# Shaping a minibinder against a DUF2783 protein

A lone phenylalanine sits among the aliphatic and polar side chains of a largely helical site on the target, a DUF2783 domain-containing protein from the Rhizobium/Agrobacterium group. An 82-residue minibinder faces this site, mainly with its third and fourth helices. Nothing here was measured: structures and outcomes alike are computational predictions.

Target sequence: MPTPLIRNPVNPEQLTLLQEVFDTTCSEHEIEKDSPDAEALALILVNSLQKGSSEKDQLEALAEALVQSR

Starting binder: SLKEELKEIIEELRSAAKKGSKEELKKFAERLADILEKFGGKGADAAFLVRILIRSIESLDVEDLEFYASIFVHMGEQVLNN

Predicted structure:
């Protein structure tokens, strides 16, 4: 029986990890959370989760790459 | 109570996703962020991310809209169940 469903929710641990990487990166590099850099960082991390690249070192590598491209 | 309000908003987010309604998703995600701030701690951190993601809703296609809704639902459930 087909039922319209929201896709399976993101893994709770992966979302917590994304939040930690976002917060740490902003703090360490003095990125204001309401800035365009913070927005770009959040979107890149979310996109990585959507594509299944959700390990801590994968998310940290993306964050570092964004920081270096500033 | 704050928890009952959070439960209602989570269900409204699920409904908005099923409808494919950017307007409703944006409205209920804004309410989600406001409620998460009131919980403090991890809730306030989650609210900040929710507000960032709200700004992208207008440019999302259907597939991304459903994924964003699942993030919002999960952030609410994380606070609700802890």
């Amino acid at each position: 029986m087909p039922t319209p469903l929201i896709r399976n929710p993101v893994n709770p641990e992966q979302l917590t990890l994304l939040q930690e990487v976002f917060d740490t990166t902003c703090s360490e590099h003095e990125i204001e959370k309401d800035s365009p850099d913070a927005e770009a960082l959040a979107l890149i991390l979310v996109n990585s989760l959507q594509k299944g690249s959700s390990e801590k070192d994968q998310l940290e590598a993306l964050a570092e790459a964004l920081v270096q491209s500033r | 109570s704050l928890k009952e309000e959070l439960k209602e908003i989570i269900e409204e987010l699920r409904s908005a996703a099923k409808k494919g309604s950017k307007e409703e998703l944006k409205k209920f995600a804004e309410r989600l962020a406001d409620i998460l701030e009131k919980f403090g701690g991890k809730g306030a951190d989650a609210a900040f991310l929710v507000r960032i993601l709200i700004r992208s809703i207008e440019s999302l296609d259907v597939e991304d809209l459903e994924f964003y809704a699942s993030i919002f639902v999960h952030m609410g459930e994380q606070v609700l169940n802890n």

Each candidate is made from the incumbent, the best design so far, and its mutations carry forward only if it takes over that role. Residues belong to the binder unless labelled as the target's.

## The contact faces of helices 3 and 4

The first candidate pairs E63D with F67M in helix 4 and is predicted to be harmless, leaving the starting design in place. Position 63 trades a faint contact with target Q50 for one with target R7. Methionine keeps the phenylalanine's contacts with target V10, L49 and Q50 but misses target V46, suggesting that a flexible hydrophobic chain can cover enough of this patch.

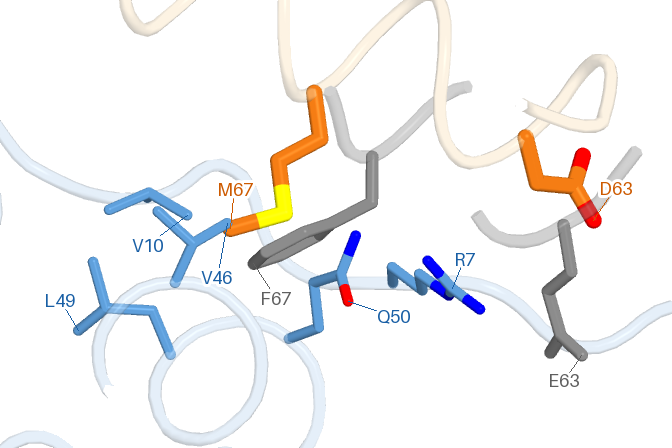
E63D and F67M, with old side chains in gray, new ones in orange, and target R7, V10, V46, L49 and Q50 in blue. Dashes in these pictures mark polar contacts in a single prediction; some don't hold up in repeat predictions, and the text doesn't count them.

D45H, in helix 3, underperforms in silico. The aspartate lies near target D23, so removing its like charge might seem attractive. Histidine, however, cannot be placed reliably, and the contacts leave the setback unexplained.

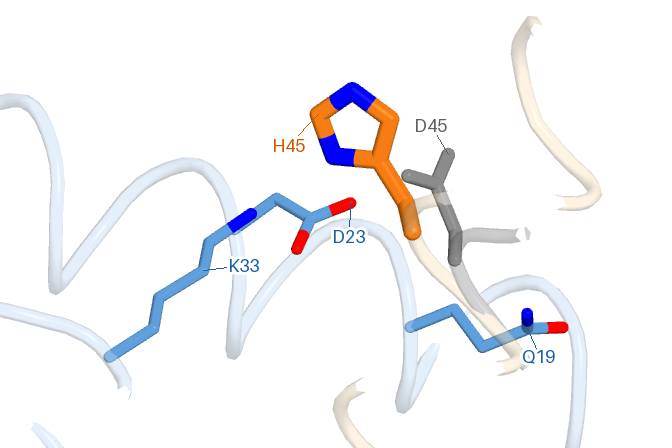
D45H beside target Q19, D23 and K33.

F67Y draws level with the incumbent in silico and is not kept. Tyrosine preserves the ring's contacts and adds target P9, while S70 gains a hydrogen bond to the backbone of target V10. Extra contacts do not necessarily make a better design.

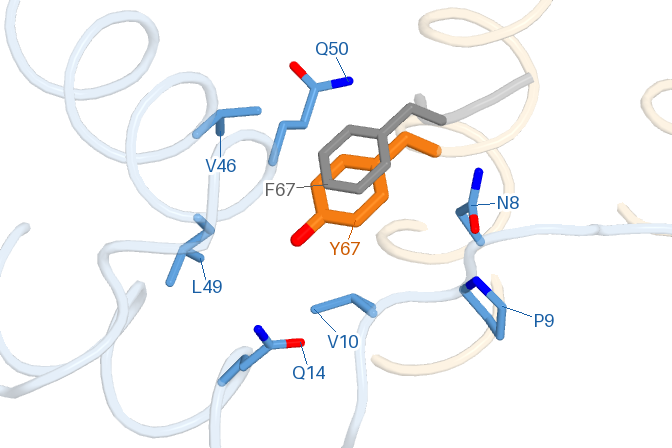
F67Y among target P9, V10, V46, L49 and Q50.

D64E, in helix 4, outperforms the starting design in silico and becomes the incumbent. Aspartate hydrogen-bonds to target Q50, whereas the longer glutamate only grazes it. Elsewhere, F67 meets target P9, I71 meets target V10, and S70 bonds to that valine's backbone. The benefit may come from how the helix settles against the target loop.

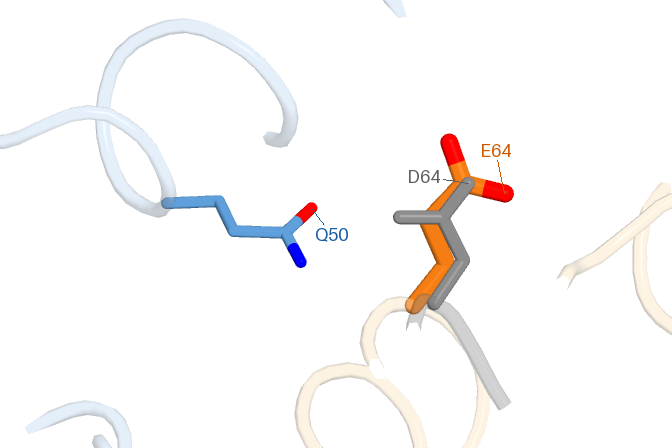
D64E next to target Q50.

F48T, in helix 3, is predicted to be helpful and is carried forward with D64E. Both side chains rest against target K33, and the backbone of E63 gains a hydrogen bond to target Q50. A small polar residue may suit the charged surroundings better than a phenyl ring, although the local contacts do not establish this.

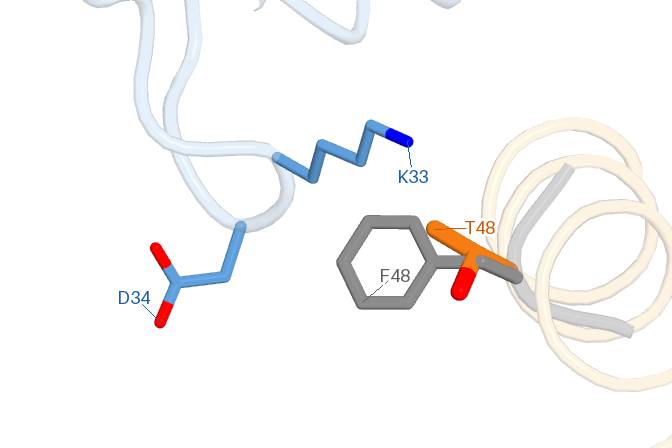
F48T alongside target K33 and D34.

## Helix 4 around target V46 and Q50

Combining F67S with Y68V is predicted to be very harmful. F67 spans target P9, V10, V46, L49 and Q50, of which serine retains only the glutamine. Y68 leans on target V46, whereas valine merely brushes target L43 and V46. Contacts also shift along helix 3. Lost hydrophobic coverage is a likely cause, but the two mutations' effects cannot be separated.

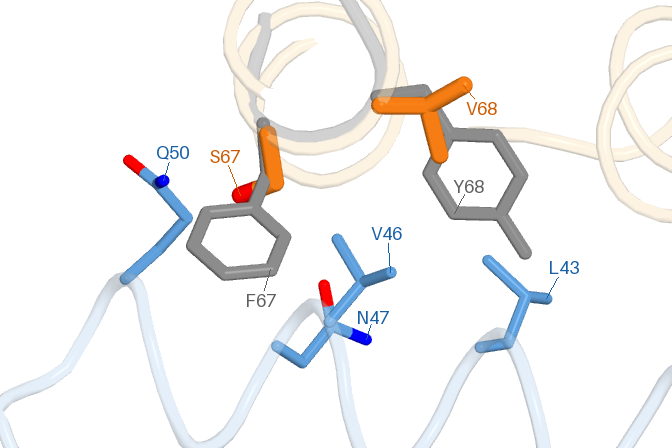
F67S and Y68V near target L43, V46, N47 and Q50, with the old binder superimposed on the new pose.

F67H underperforms by a wide margin in silico. Histidine hydrogen-bonds to the target backbone at N8, V46 and Q50, but gives up packing against target P9 and V10, and E63 loses its backbone bond. Since methionine and tyrosine are tolerated, position 67 appears to need a substantial nonpolar surface, which hydrogen bonds do not replace.

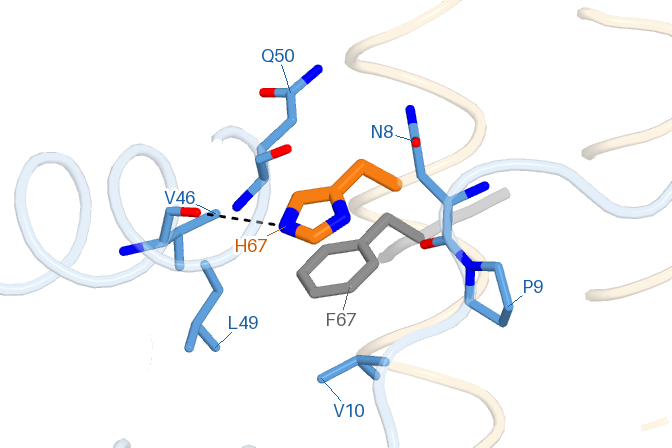
F67H with target N8, P9, V10, V46, L49 and Q50.

E63Y is predicted to be harmless, and the incumbent stands. The backbone hydrogen bond to target Q50 gives way to a glancing contact, so that bond seems dispensable.

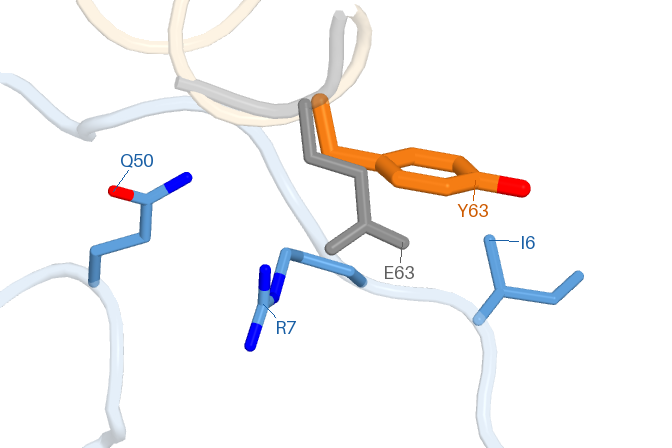
E63Y near target I6, R7 and Q50.

## Helix 3 around target F22 and A42

The candidate carrying L53W ties with the incumbent in silico and is set aside. Leucine touches target V46; tryptophan also reaches target L18 and A42 and hydrogen-bonds to the alanine's backbone. Its neighbours exchange partners: D45 gains a salt bridge to target K33 but loses its bond to target Q19, and I52 leaves target F22 for target A42 and L43. Gains and losses may cancel.

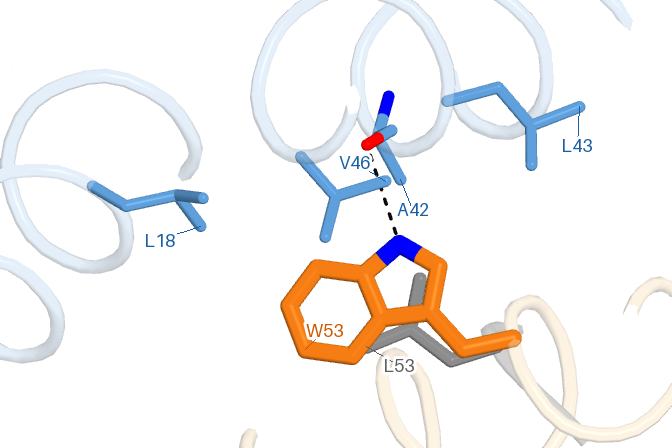
L53W among target L18, A42, L43 and V46.

I52Q is predicted to be severely harmful. Isoleucine lies against target F22 and E39. Glutamine leaves the phenylalanine, contacts target A38 and E39, and bonds to the target backbone at K33 and E39. Those bonds may not repay the cost of withdrawing an amide from water.

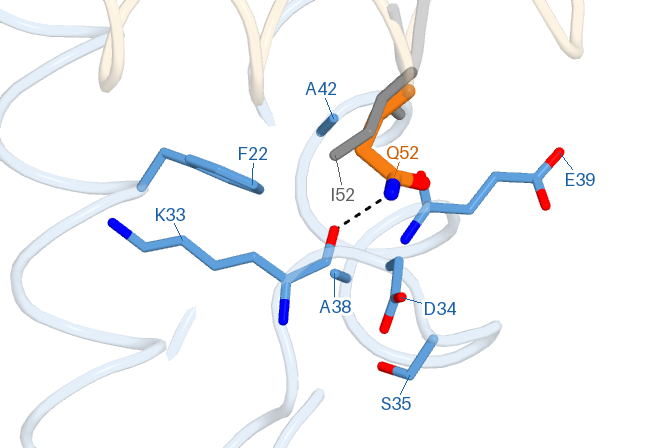
I52Q with target F22, K33, A38 and E39.

I52Y also underperforms heavily in silico. Tyrosine keeps target F22 and E39, adds target K33, A38 and A42, and bonds to the target backbone at K33 and S35, while E63 loses its backbone bond. These richer contacts do not explain the result. Together, the substitutions suggest a space suited to a compact, nonpolar side chain.

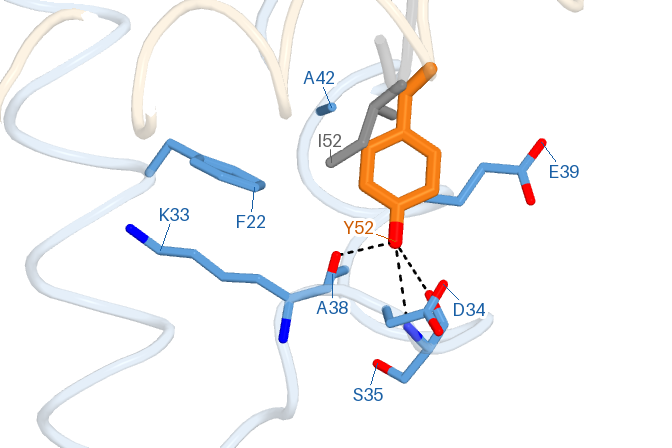
I52Y with target F22, K33, S35, A38, E39 and A42.

## The flanks at target L43 and P12

S56A in helix 3 and H74V in helix 4 together outperform the incumbent in silico, and both carry forward. Serine scarcely reaches target L43, whereas alanine sits against it. Histidine contacts target V10 and bonds to its backbone; valine forgoes the bond and nestles among target V10, P12 and L15. Meanwhile, Q78 gains a hydrogen bond to target T16, and binder L49 loses target L18. Both mutations match nonpolar side chains to nonpolar surfaces, a plausible source of the gain, though neither can be credited alone.

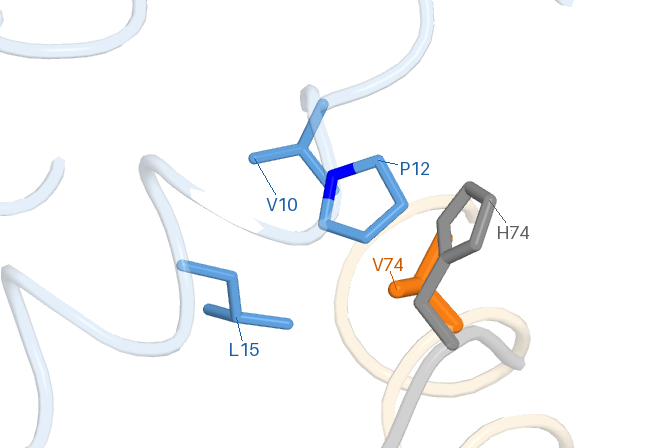
H74V beside target V10, P12 and L15.

## Helix 3 near target Q19 and D23

The binder mutation L49Y is predicted to be harmful. Leucine rests on target Q19 and F22, while tyrosine contacts target L18, F22 and A42. D45 loses both its backbone bond to target Q19 and its proximity to target D23, which suggests that the larger ring displaces this end of the helix.

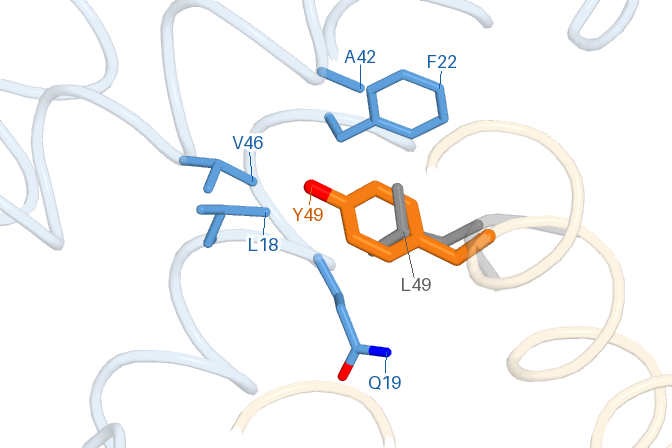
Binder L49Y among target L18, Q19, F22 and A42.

D45N is predicted to be harmless but is not adopted. Asparagine keeps the backbone bond to target Q19 and lies against target D23 without a like charge. As neither asparagine nor histidine improves the design, that repulsion probably costs little.

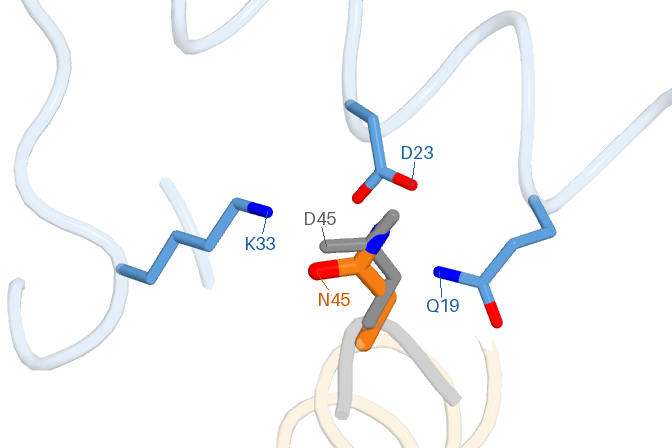
D45N next to target Q19, D23 and K33.

## The hydrophobic centre and its charged rim

A candidate with L53V and R55E, both in helix 3, greatly underperforms in silico. Valine loses leucine's contact with target V46 and finds no stable partner. Glutamate breaks arginine's salt bridge to target E39 and puts a like charge nearby. Either change, or both, could be responsible.

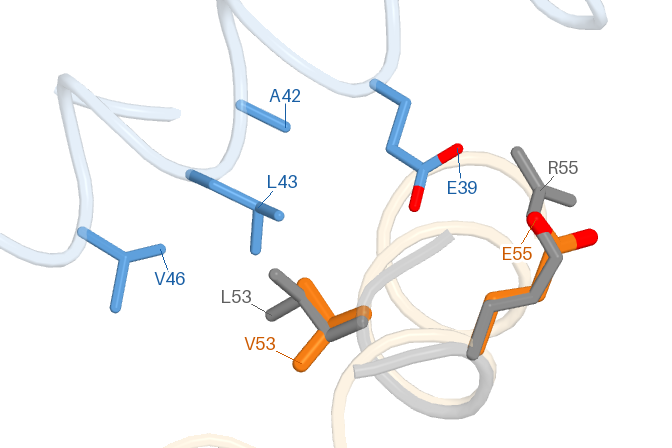
L53V and R55E with target E39, A42, L43 and V46.

L53A together with S70E, in helix 4, is predicted to be strongly harmful. Alanine also falls short of target V46. Glutamate forms a salt bridge with target R7 and touches target V10, but sacrifices serine's contact with target P9 and its bond to the target backbone. Shortening L53 is common to this candidate and the previous one, making it a suspect, although it is never tested alone.

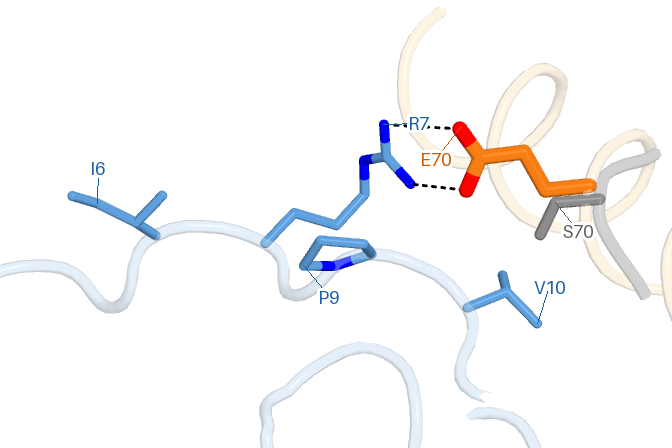
S70E near target I6, R7, P9 and V10.

I71W, in helix 4, underperforms sharply in silico. Isoleucine fits among target V10, L15 and V46. Tryptophan exchanges target V46 for target L18 and L49, and S70 loses its bond to the backbone of target V10. The bulky indole may wedge the helix away from its seat on the loop.

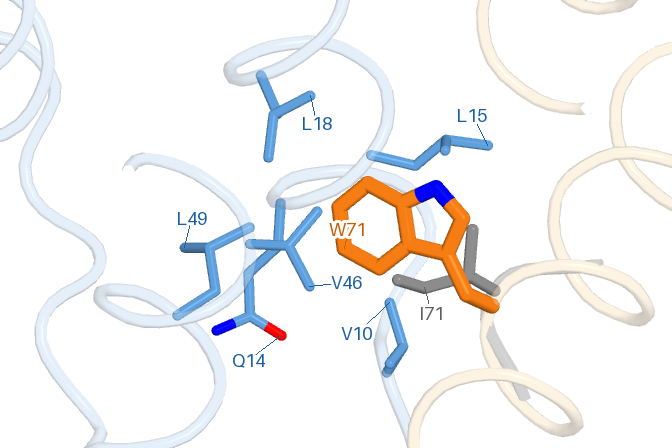
I71W among target V10, L15, L18, V46 and L49.

## The whole interface

The best design carries F48T, S56A, D64E and H74V, and it far outperforms the starting binder in silico, with a confidently predicted interface.

Final binder: SLKEELKEIIEELRSAAKKGSKEELKKFAERLADILEKFGGKGADAATLVRILIRAIESLDVEELEFYASIFVVMGEQVLNN

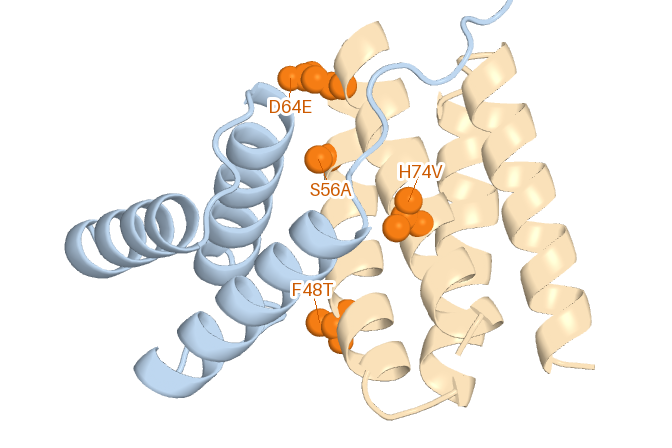
The final complex, with the target in pale blue, the binder in pale orange, and side chains that differ from the start as orange spheres.

The predictions favor a closely fitted hydrophobic face. On helix 3, binder L49 and I52 cover target F22, and L53 reaches target V46. On helix 4, F67, Y68 and I71 gather around the same valine, with F67 and I71 extending to target V10. Position 67 accepts phenylalanine, tyrosine or methionine, and position 53 leucine or tryptophan. Positions 49, 52 and 71 do best with their branched aliphatic side chains, and the small nonpolar pair A56 and V74 suits the flanks.

At the rim, the predictions favor threonine at 48 and glutamate at 64. The best design also retains R55 opposite target E39 and S70 against the target loop, though neither contribution is isolated. The changes to avoid, by these predictions, are aromatic bulk at 49, 52 or 71, glutamine at 52, histidine at 45 or 67, shrinking 67 and 68 together, and shortening 53 while placing glutamate at 55 or 70. Within the hydrophobic face, a nonpolar side chain of suitable size is expected to matter more than added hydrogen bonds.